Engineer: The target is an antibiotic biosynthesis monooxygenase from Cyanobacteriota: MTEFMDFLRHKYAYVAIGEFKPGKFEEAKQLYAKAVSTYTQGFKGAYLLQQPNTDKGIAVIFWDDIDAMESNHSEAYAAILNEISHLFAKPPMTGFYDVCTEFPAPESVGVE

The starting nanobody, numbered sequentially along the chain, is: AVQLQASGGGFVQPGGSLRLSCAASGFDLSRILIGWFRQAPGKEREFVSYIIWAVGFTYYEDSVKGRFTISRDNSKNTVYLQMNSLRAEDTATYYCAAGDPSGLTSDFGPGAYWGQGTQVTVSS

Predicted starting complex, target first:
């Protein structure tokens, strides 16, 4: 049952991989949290990963679908993204992905 | 058919302003980047700015930060480049381009769709 349900679930992800200016990762982290706090319907979780002792990171934001992602675009959100943009040392690599497969931890497998 | 139409170029004195427009038709804007490049005579085309349409993320080449602002208008499927404090070195043909959203993108490399250019001339 769970395996069949897992194959039926689809999510989108927005991924950004980049490097911030020296010493700017903490500021970027705070702005990222602020941006995520504006999300509402269709948001399915977010991660910010840091390569230890560097200003390099990976942001991953999960959505029900691309329409959900677009519907969470507000002027406040865009302003926060613009602030984050100024912290990058160079343009981040970005992309949009389908979540093809999901393997939740056994304790989190259950009813939706 | 897809089209990108750049407009708004002209002659301006140093310190002046212009706003360029890039009207997009036929694209799935939810899945692309749109941005500006420029090319002066005898030089290679150089990156200016981009916006990721679906999320509103913007990025600027260092030489234009603080002077240029890229934005979008959802109702008109249009990207704008507001250019302030213009300098002689900003003189170029400006092109808008749409980038492939597949995978990871850091520029508009091969496979980008290019609109026709609009001339910006900054001269006293």
């Amino acid at each position: 049952m769970t395996e069949f349900m897992d194959f039926l679930r689809h999510k989108y992800a927005y991924v950004a991989i980049g490097e911030f200016k020296p010493g700017k990762f903490e500021e970027a982290k705070q702005l990222y949290a602020k941006a995520v706090s504006t999300y509402t319907q269709g948001f399915k979780g977010a991660y910010l990963l840091q390569q230890p002792n560097t200003d390099k990171g990976i942001a991953v934001i999960f959505w029900d679908d691309i329409d959900a992602m677009e519907s969470n675009h507000s002027e406040a959100y865009a302003a926060i993204l613009n602030e984050i943009s100024h912290l990058f040392a160079k343009p981040p690599m970005t992309g949009f992905y389908d979540v093809c497969t999901e393997f939740p931890a056994p304790e989190s497998v259950g009813v939706e | 058919a897809v089209q990108l139409q750049a407009s708004g170029g002209g002659f301006v004195q140093p310190g002046g302003s212009l706003r360029l427009s890039c009207a997009a038709s036929g694209f799935d804007l939810s899945r692309i980047l749109i941005g500006w490049f420029r090319q002066a005579p005898g030089k290679e085309r150089e990156f200016v700015s981009y916006i990721i349409w679906a999320v509103g993320f913007t990025y600027y080449e260092d030489s234009v930060k603080g002077r240029f602002t890229i934005s979008r208008d959802n109702s008109k499927n249009t990207v704008y480049l507001q250019m302030n404090s213009l300098r002689a070195e900003d003189t170029a043909t400006y092109y808008c381009a749409a980038g492939d959203p597949s995978g990871l993108t850091s520029d508009f490399g091969p496979g980008a769709y290019w609109g026709q250019g609009t001339q910006v001339t900054v001269s006293s």

All structures and binding effects here are computed rather than measured, so they may be mistaken.

What does A54S, in the binder's CDR2, do?

Analyst: It is predicted to impair binding. Ala54 rests against the target's Glu70 and Phe96, and its backbone hydrogen-bonds to target His73. The mutant cannot be placed reliably, so it is only an inference that a hydroxyl suits this partly aromatic spot poorly.

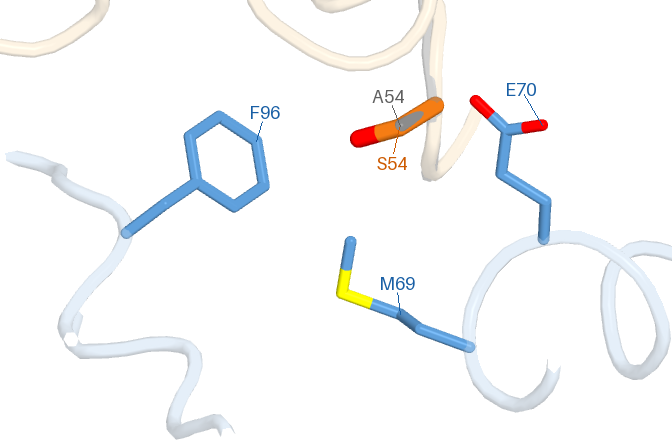
A54S is overlaid on the earlier pose near target Met69, Glu70 and Phe96, with the old side chain gray, the new one orange and the target blue. Only one of the repeated predictions is pictured each time, with dashes for its possible hydrogen bonds; the discussion ignores those that don't recur across predictions.

Engineer: What about L29M, T58E and G103K, one in each CDR?

Analyst: Predicted affinity falls far below that of the start. Of the original residues, only Thr58 has a steady contact, a backbone hydrogen bond to target Ser85. With no trustworthy model of the mutant complex, the cause stays open.

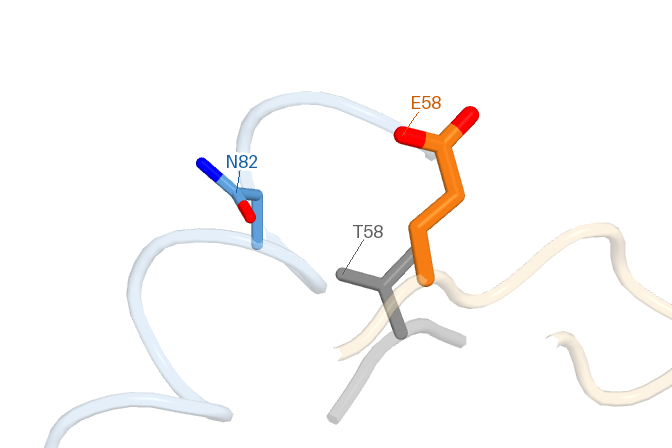
T58E is shown with target Asn82.

Engineer: And G56Q and F57L in CDR2, with S106P in CDR3?

Analyst: Predicted affinity is much lower, and the binding mode is uncertain. Binder Phe57 lies against the target's Leu81, Ser85, Phe88 and Pro92, which leucine may cover less well. Losing a glycine or adding a proline could also distort the loops.

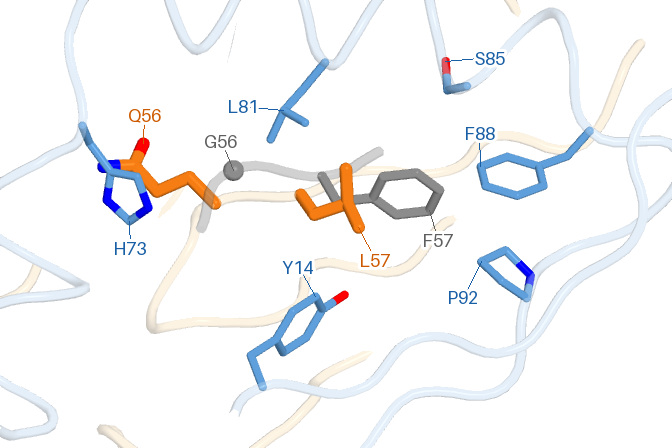
F57L and G56Q appear with target His73, Leu81, Ser85, Phe88 and Pro92.

Engineer: How does I52F in CDR2 fare?

Analyst: Predicted affinity is about unchanged. The ring keeps target Phe96 and trades Thr94 for Tyr14. Contacts gained elsewhere, including a hydrogen bond from binder Tyr50, may offset losses such as the bond to target Ser85. The start remains the best design so far.

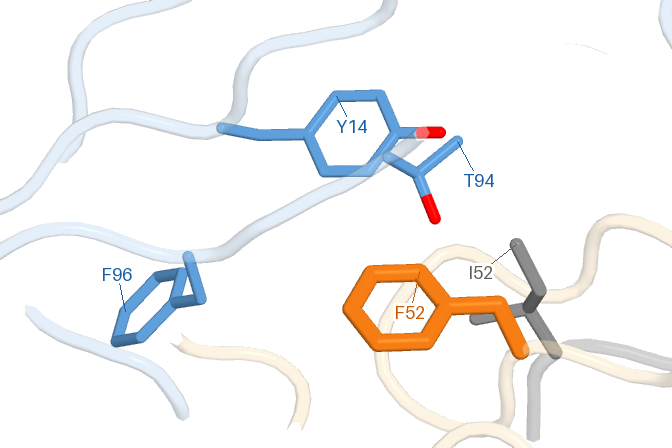
I52F is shown with target Tyr14, Thr94 and Phe96.

Engineer: What happens with L33R in CDR1?

Analyst: Predicted affinity rises sharply. Leu33 has no lasting contact with the target, whereas arginine hydrogen-bonds to its Thr94. The longer, polar side chain apparently reaches a partner that leucine cannot use. The backbone of binder Val55 also gains a bond to target Tyr77. This mutant becomes the best design so far.

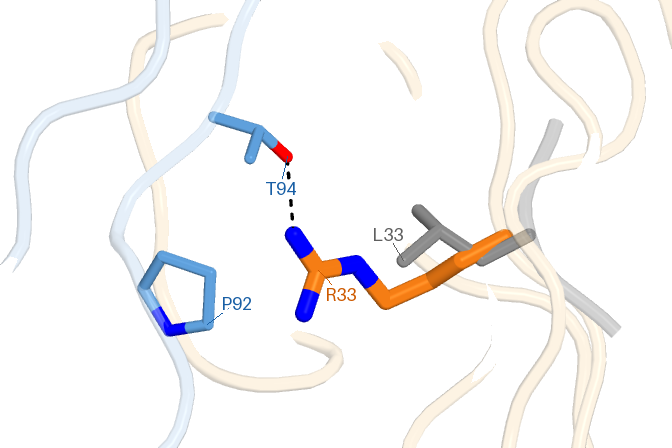
L33R is shown beside target Pro92 and Thr94.

Engineer: With Arg33 kept, what about I52T in CDR2 and L104F and S106A in CDR3?

Analyst: Together they are predicted to impair binding severely. Binder residue 52 loses target Phe96 and only grazes Thr94, residue 104 loses Thr94, and residue 106 leaves Met93. Thinner packing along this target strand is a plausible cause, though no one replacement can be blamed.

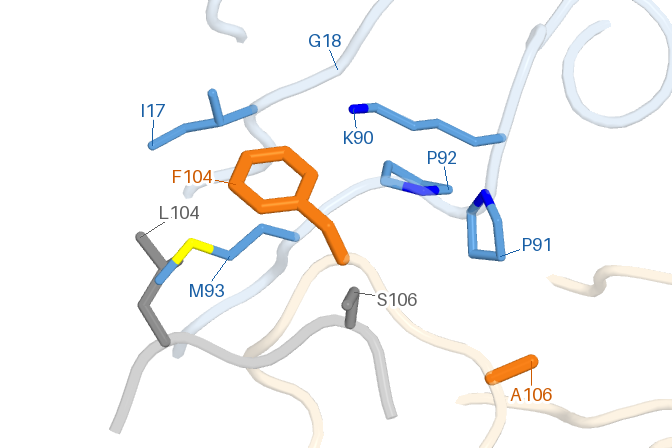
L104F and S106A appear near target Ile17, Pro91 and Met93, with the old binder overlaid on the new pose.

Engineer: And G56D alone, in CDR2?

Analyst: Predicted affinity falls. Gly56 only brushes target His73 and Leu81. Aspartate settles against His73, but neighbouring binder Val55 loses target Phe96, suggesting that a side chain here shifts the loop.

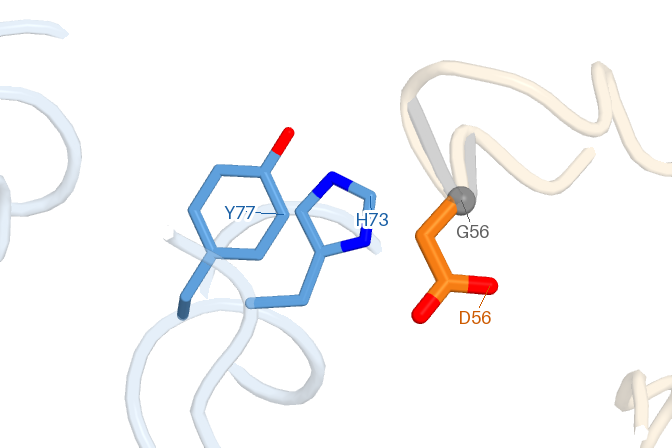
G56D is shown with target His73 and Tyr77.

Engineer: What does V55I do next door?

Analyst: It leaves predicted affinity essentially level, so valine stays. Isoleucine keeps the contacts with target Tyr14 and Met69 and the backbone bonds to His73 and Tyr77. It loses target Phe96 while binder Ala54 picks up Met69, perhaps an even exchange.

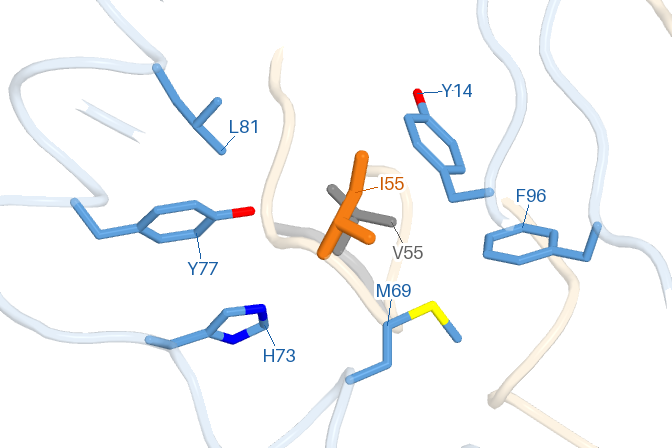
V55I sits among target Tyr14, Met69, His73, Tyr77 and Phe96.

Engineer: How about R33T, Y59R and S106D, spread over the three CDRs?

Analyst: Predicted affinity falls steeply, and no dependable complex emerges. Threonine is probably too short to keep the arginine's bond to target Thr94. The other replacements put charges where binder Tyr59 meets target Lys90 and Pro91 and where binder Ser106 meets target Met93. Any of these could contribute.

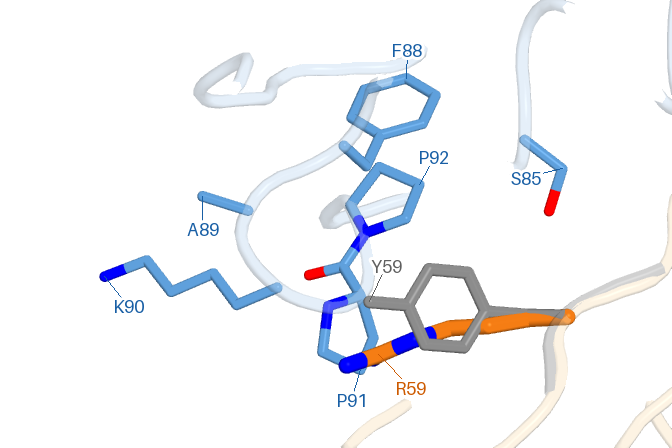
Y59R is overlaid on the earlier pose near target Lys90, Pro91 and Pro92.

Engineer: And R31G in CDR1, with F57L and Y59F in CDR2?

Analyst: This mutant has far lower predicted affinity. Its placement is unresolved, but glycine cannot keep Arg31's salt bridge to target Asp98 or its packing against Ile66. The binder also gives up the ring at 57 and the hydroxyl at 59, and these effects cannot be separated.

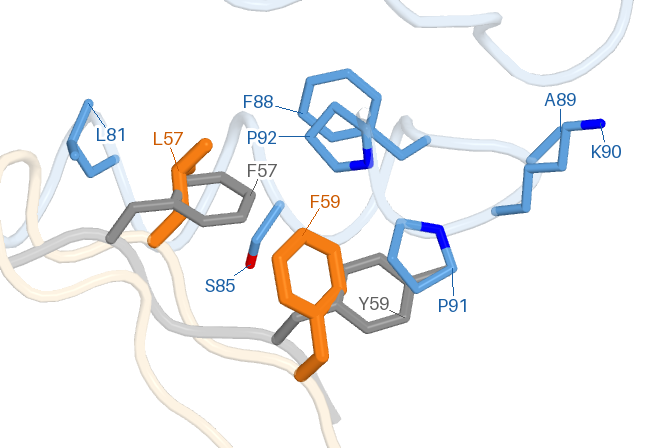
F57L and Y59F appear with target Ser85, Phe88, Lys90, Pro91 and Pro92.

Engineer: What about S30I and R31K in CDR1, with P101N in CDR3?

Analyst: The set is predicted to improve binding. Ile30 keeps target Ile66 and adds Glu70, while Lys31 gives up the salt bridge to target Asp98 but reaches Phe96. Where proline has no steady contact, Asn101 hydrogen-bonds to the backbone and side chain of target Thr94, and binder Ser102 now pairs backbone to backbone with target Phe96. Closer pairing of CDR3 with this strand may explain the gain, though no replacement is tested alone. All three join Arg33 in the best design so far.

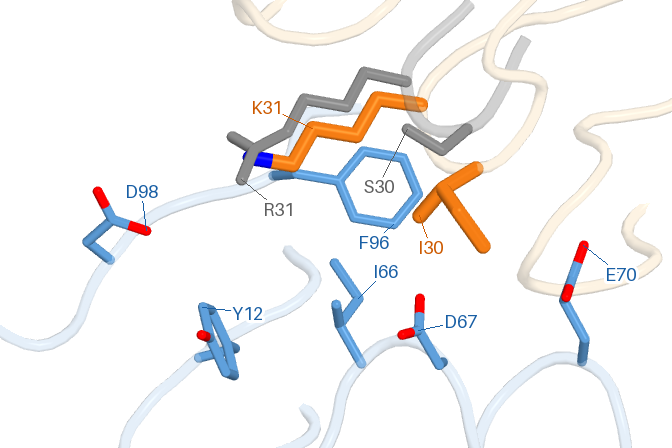
R31K and S30I appear with target Ile66, Glu70, Phe96 and Asp98.

Engineer: From there, what do W53R in CDR2 and L104I and T105N in CDR3 do?

Analyst: Predicted affinity is much lower. Arg53 forms a salt bridge with target Glu70 in place of tryptophan's hydrogen bond, Ile104 touches more of the target, and Asn105 keeps its backbone pairing. Binder Arg72 and Asn101 lose bonds to the target backbone, but the contacts do not readily explain so large a drop.

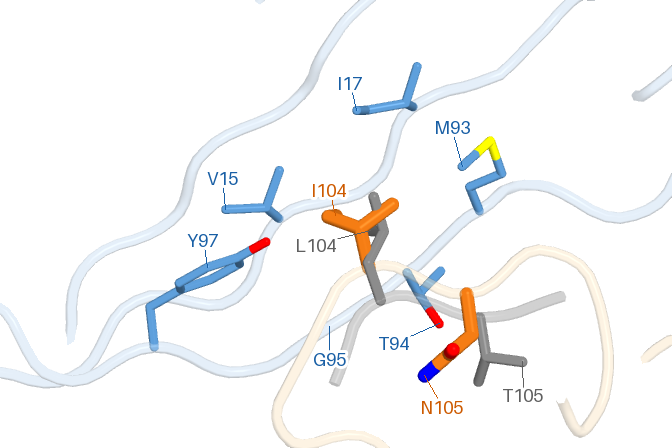
L104I and T105N are shown with target Val15, Ile17, Met93, Thr94 and Tyr97.

Engineer: And A54I and Y59T in CDR2, plus N101K in CDR3?

Analyst: They are predicted to impair binding greatly, leaving no clear bound arrangement. Isoleucine may crowd target Phe96, threonine may cover less of target Lys90 to Pro92, and lysine probably cannot reproduce asparagine's bonds to target Thr94.

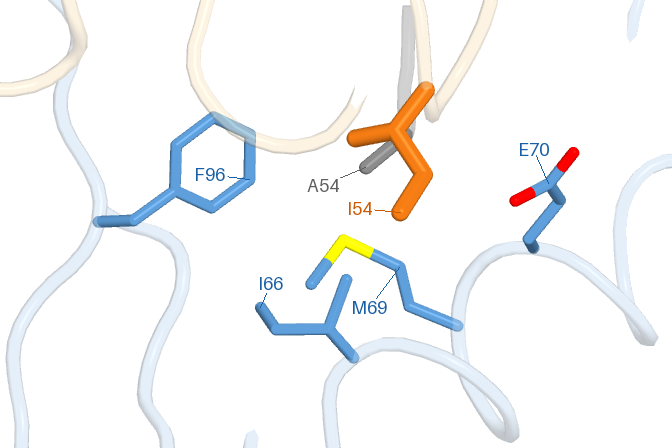
A54I is shown with target Ile66, Met69, Glu70 and Phe96.

Engineer: What does L104W do by itself in CDR3?

Analyst: Predicted affinity falls a long way. Tryptophan keeps leucine's contacts with target Ile17, Met93 and Thr94 and adds Val15 and Tyr97. However, binder Asn101 loses its bonds to Thr94, and binder Lys31 leaves target Phe96. The bulky ring seems to gain surface at the cost of the loop's fit.

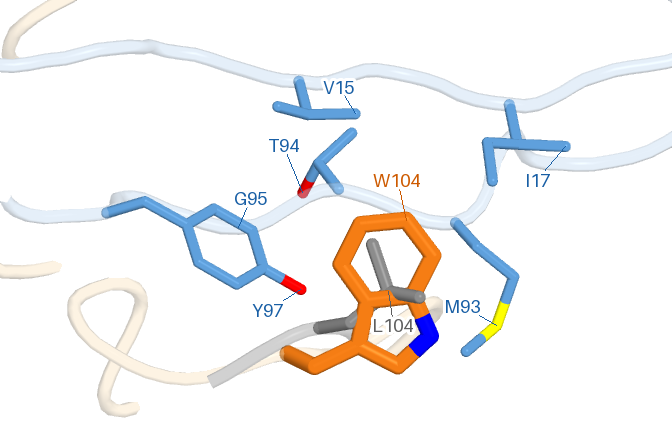
L104W sits among target Val15, Ile17, Met93, Thr94 and Tyr97.

Engineer: How does Y59I in CDR2 compare?

Analyst: Its predicted affinity is lower. Tyrosine spans target Lys90, Pro91 and Pro92, while isoleucine reaches only Pro91. Flat aromatic rings stack well on prolines, and gains elsewhere, including a salt bridge from binder Lys31 to target Asp98, apparently do not compensate.

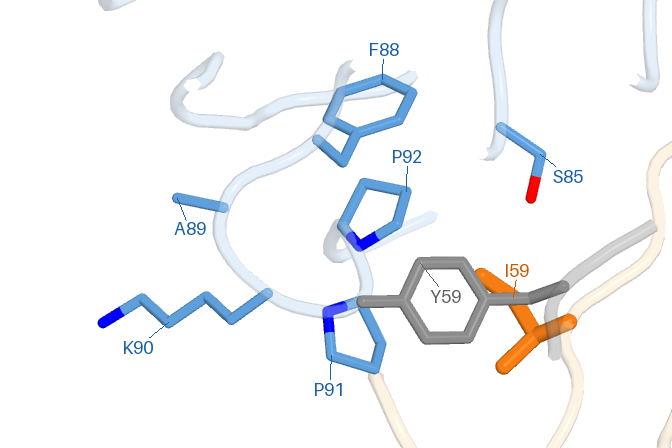
Y59I is shown beside target Lys90, Pro91 and Pro92.

Engineer: And V55F, in the same loop?

Analyst: That is predicted to impair binding. Phenylalanine reaches target Ile61, Met69 and Leu81 but loses Phe96, and CDR3's hydrogen bonds to the target strand rearrange. Since isoleucine is tolerated in an earlier design, the ring may simply be too large.

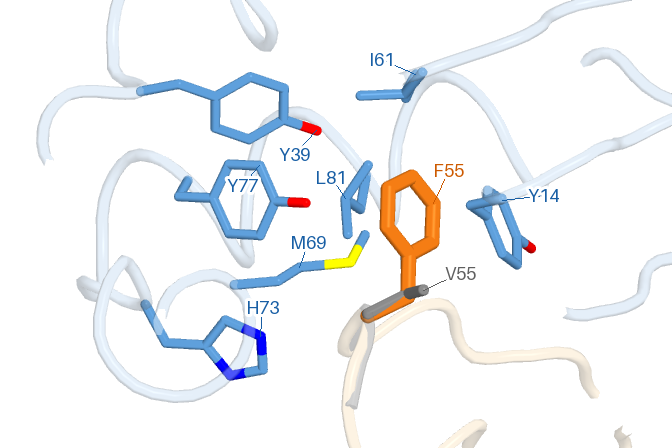
V55F appears with target Tyr14, Ile61, Met69 and Leu81.

Engineer: What about Y50T and V55I in CDR2, with S102F in CDR3?

Analyst: Predicted affinity falls heavily. Phe102 leans on target Phe96 without serine's backbone pairing, and binder residues 31, 52 and 55 all lose contact with Phe96. That disruption may outweigh new contacts such as Thr50's with target Pro91. V55I alone is neutral earlier, which points toward the other replacements or the combination.

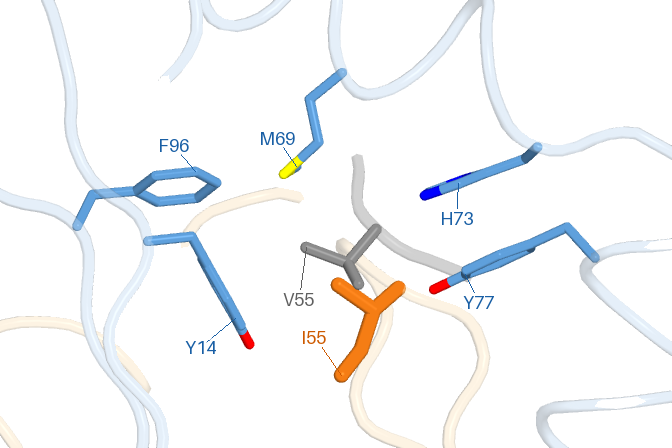
V55I is shown with target Tyr14, Met69, His73, Tyr77 and Phe96.

Engineer: What does G103D do in CDR3?

Analyst: Predicted affinity is lower. Both glycine and aspartate merely skim target Thr94 and Gly95, and elsewhere binder Lys31 loses target Phe96 while binder Asn101 gains it. The contacts offer no clear explanation, though an unpaired charge or lost flexibility could be costly.

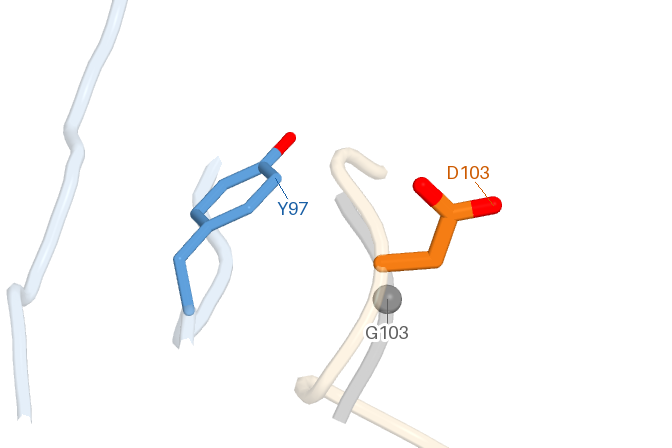
G103D is shown with target Tyr97.

Engineer: Which design is best overall?

Analyst: It is the one carrying S30I, R31K, L33R and P101N, with a confidently modelled interface and predicted affinity far higher than the start's: AVQLQASGGGFVQPGGSLRLSCAASGFDLIKIRIGWFRQAPGKEREFVSYIIWAVGFTYYEDSVKGRFTISRDNSKNTVYLQMNSLRAEDTATYYCAAGDNSGLTSDFGPGAYWGQGTQVTVSS

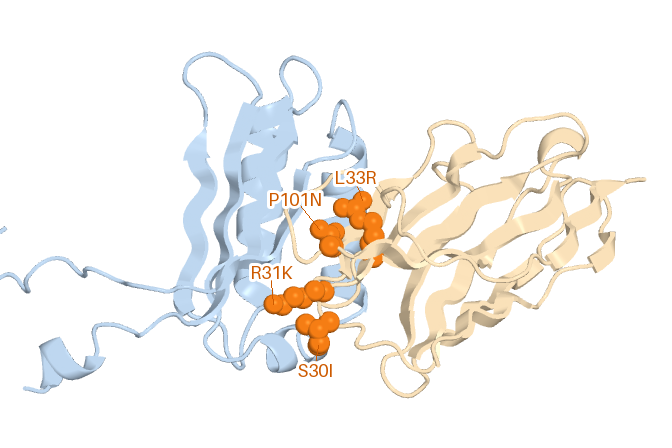
The whole complex shows the target in pale blue and the binder in pale orange, with side chains that differ from the start as orange spheres.

Engineer: So what does this target want from a binder?

Analyst: The predictions favor hydrogen bonds to the target strand around Thr94, with packing against its Phe96. On the binder, the clearest case is a long hydrogen-bond donor, arginine, at 33. Asn101 and the backbones of Ser102 and Thr105 extend that bonding, while Ile30 and Lys31 cover target Ile66, though the replacements at 30, 31 and 101 are supported only as a set.

In CDR2 they favor a hydrophobic residue at 52, small ones at 54 and 56, and valine or isoleucine at 55. They also support aromatic rings at 59 and, less certainly, 57, against the target's Phe88 to Pro92 loop. Trp53 is retained against target Glu70, as is Leu104 in CDR3 against target Ile17 and Met93.

They disfavor large rings at binder positions 55 and 104, serine at 54, and aspartate in place of Gly56 or Gly103. Touching more of the target brings no predicted benefit in these mutants when it disturbs the hydrogen bonds along that strand.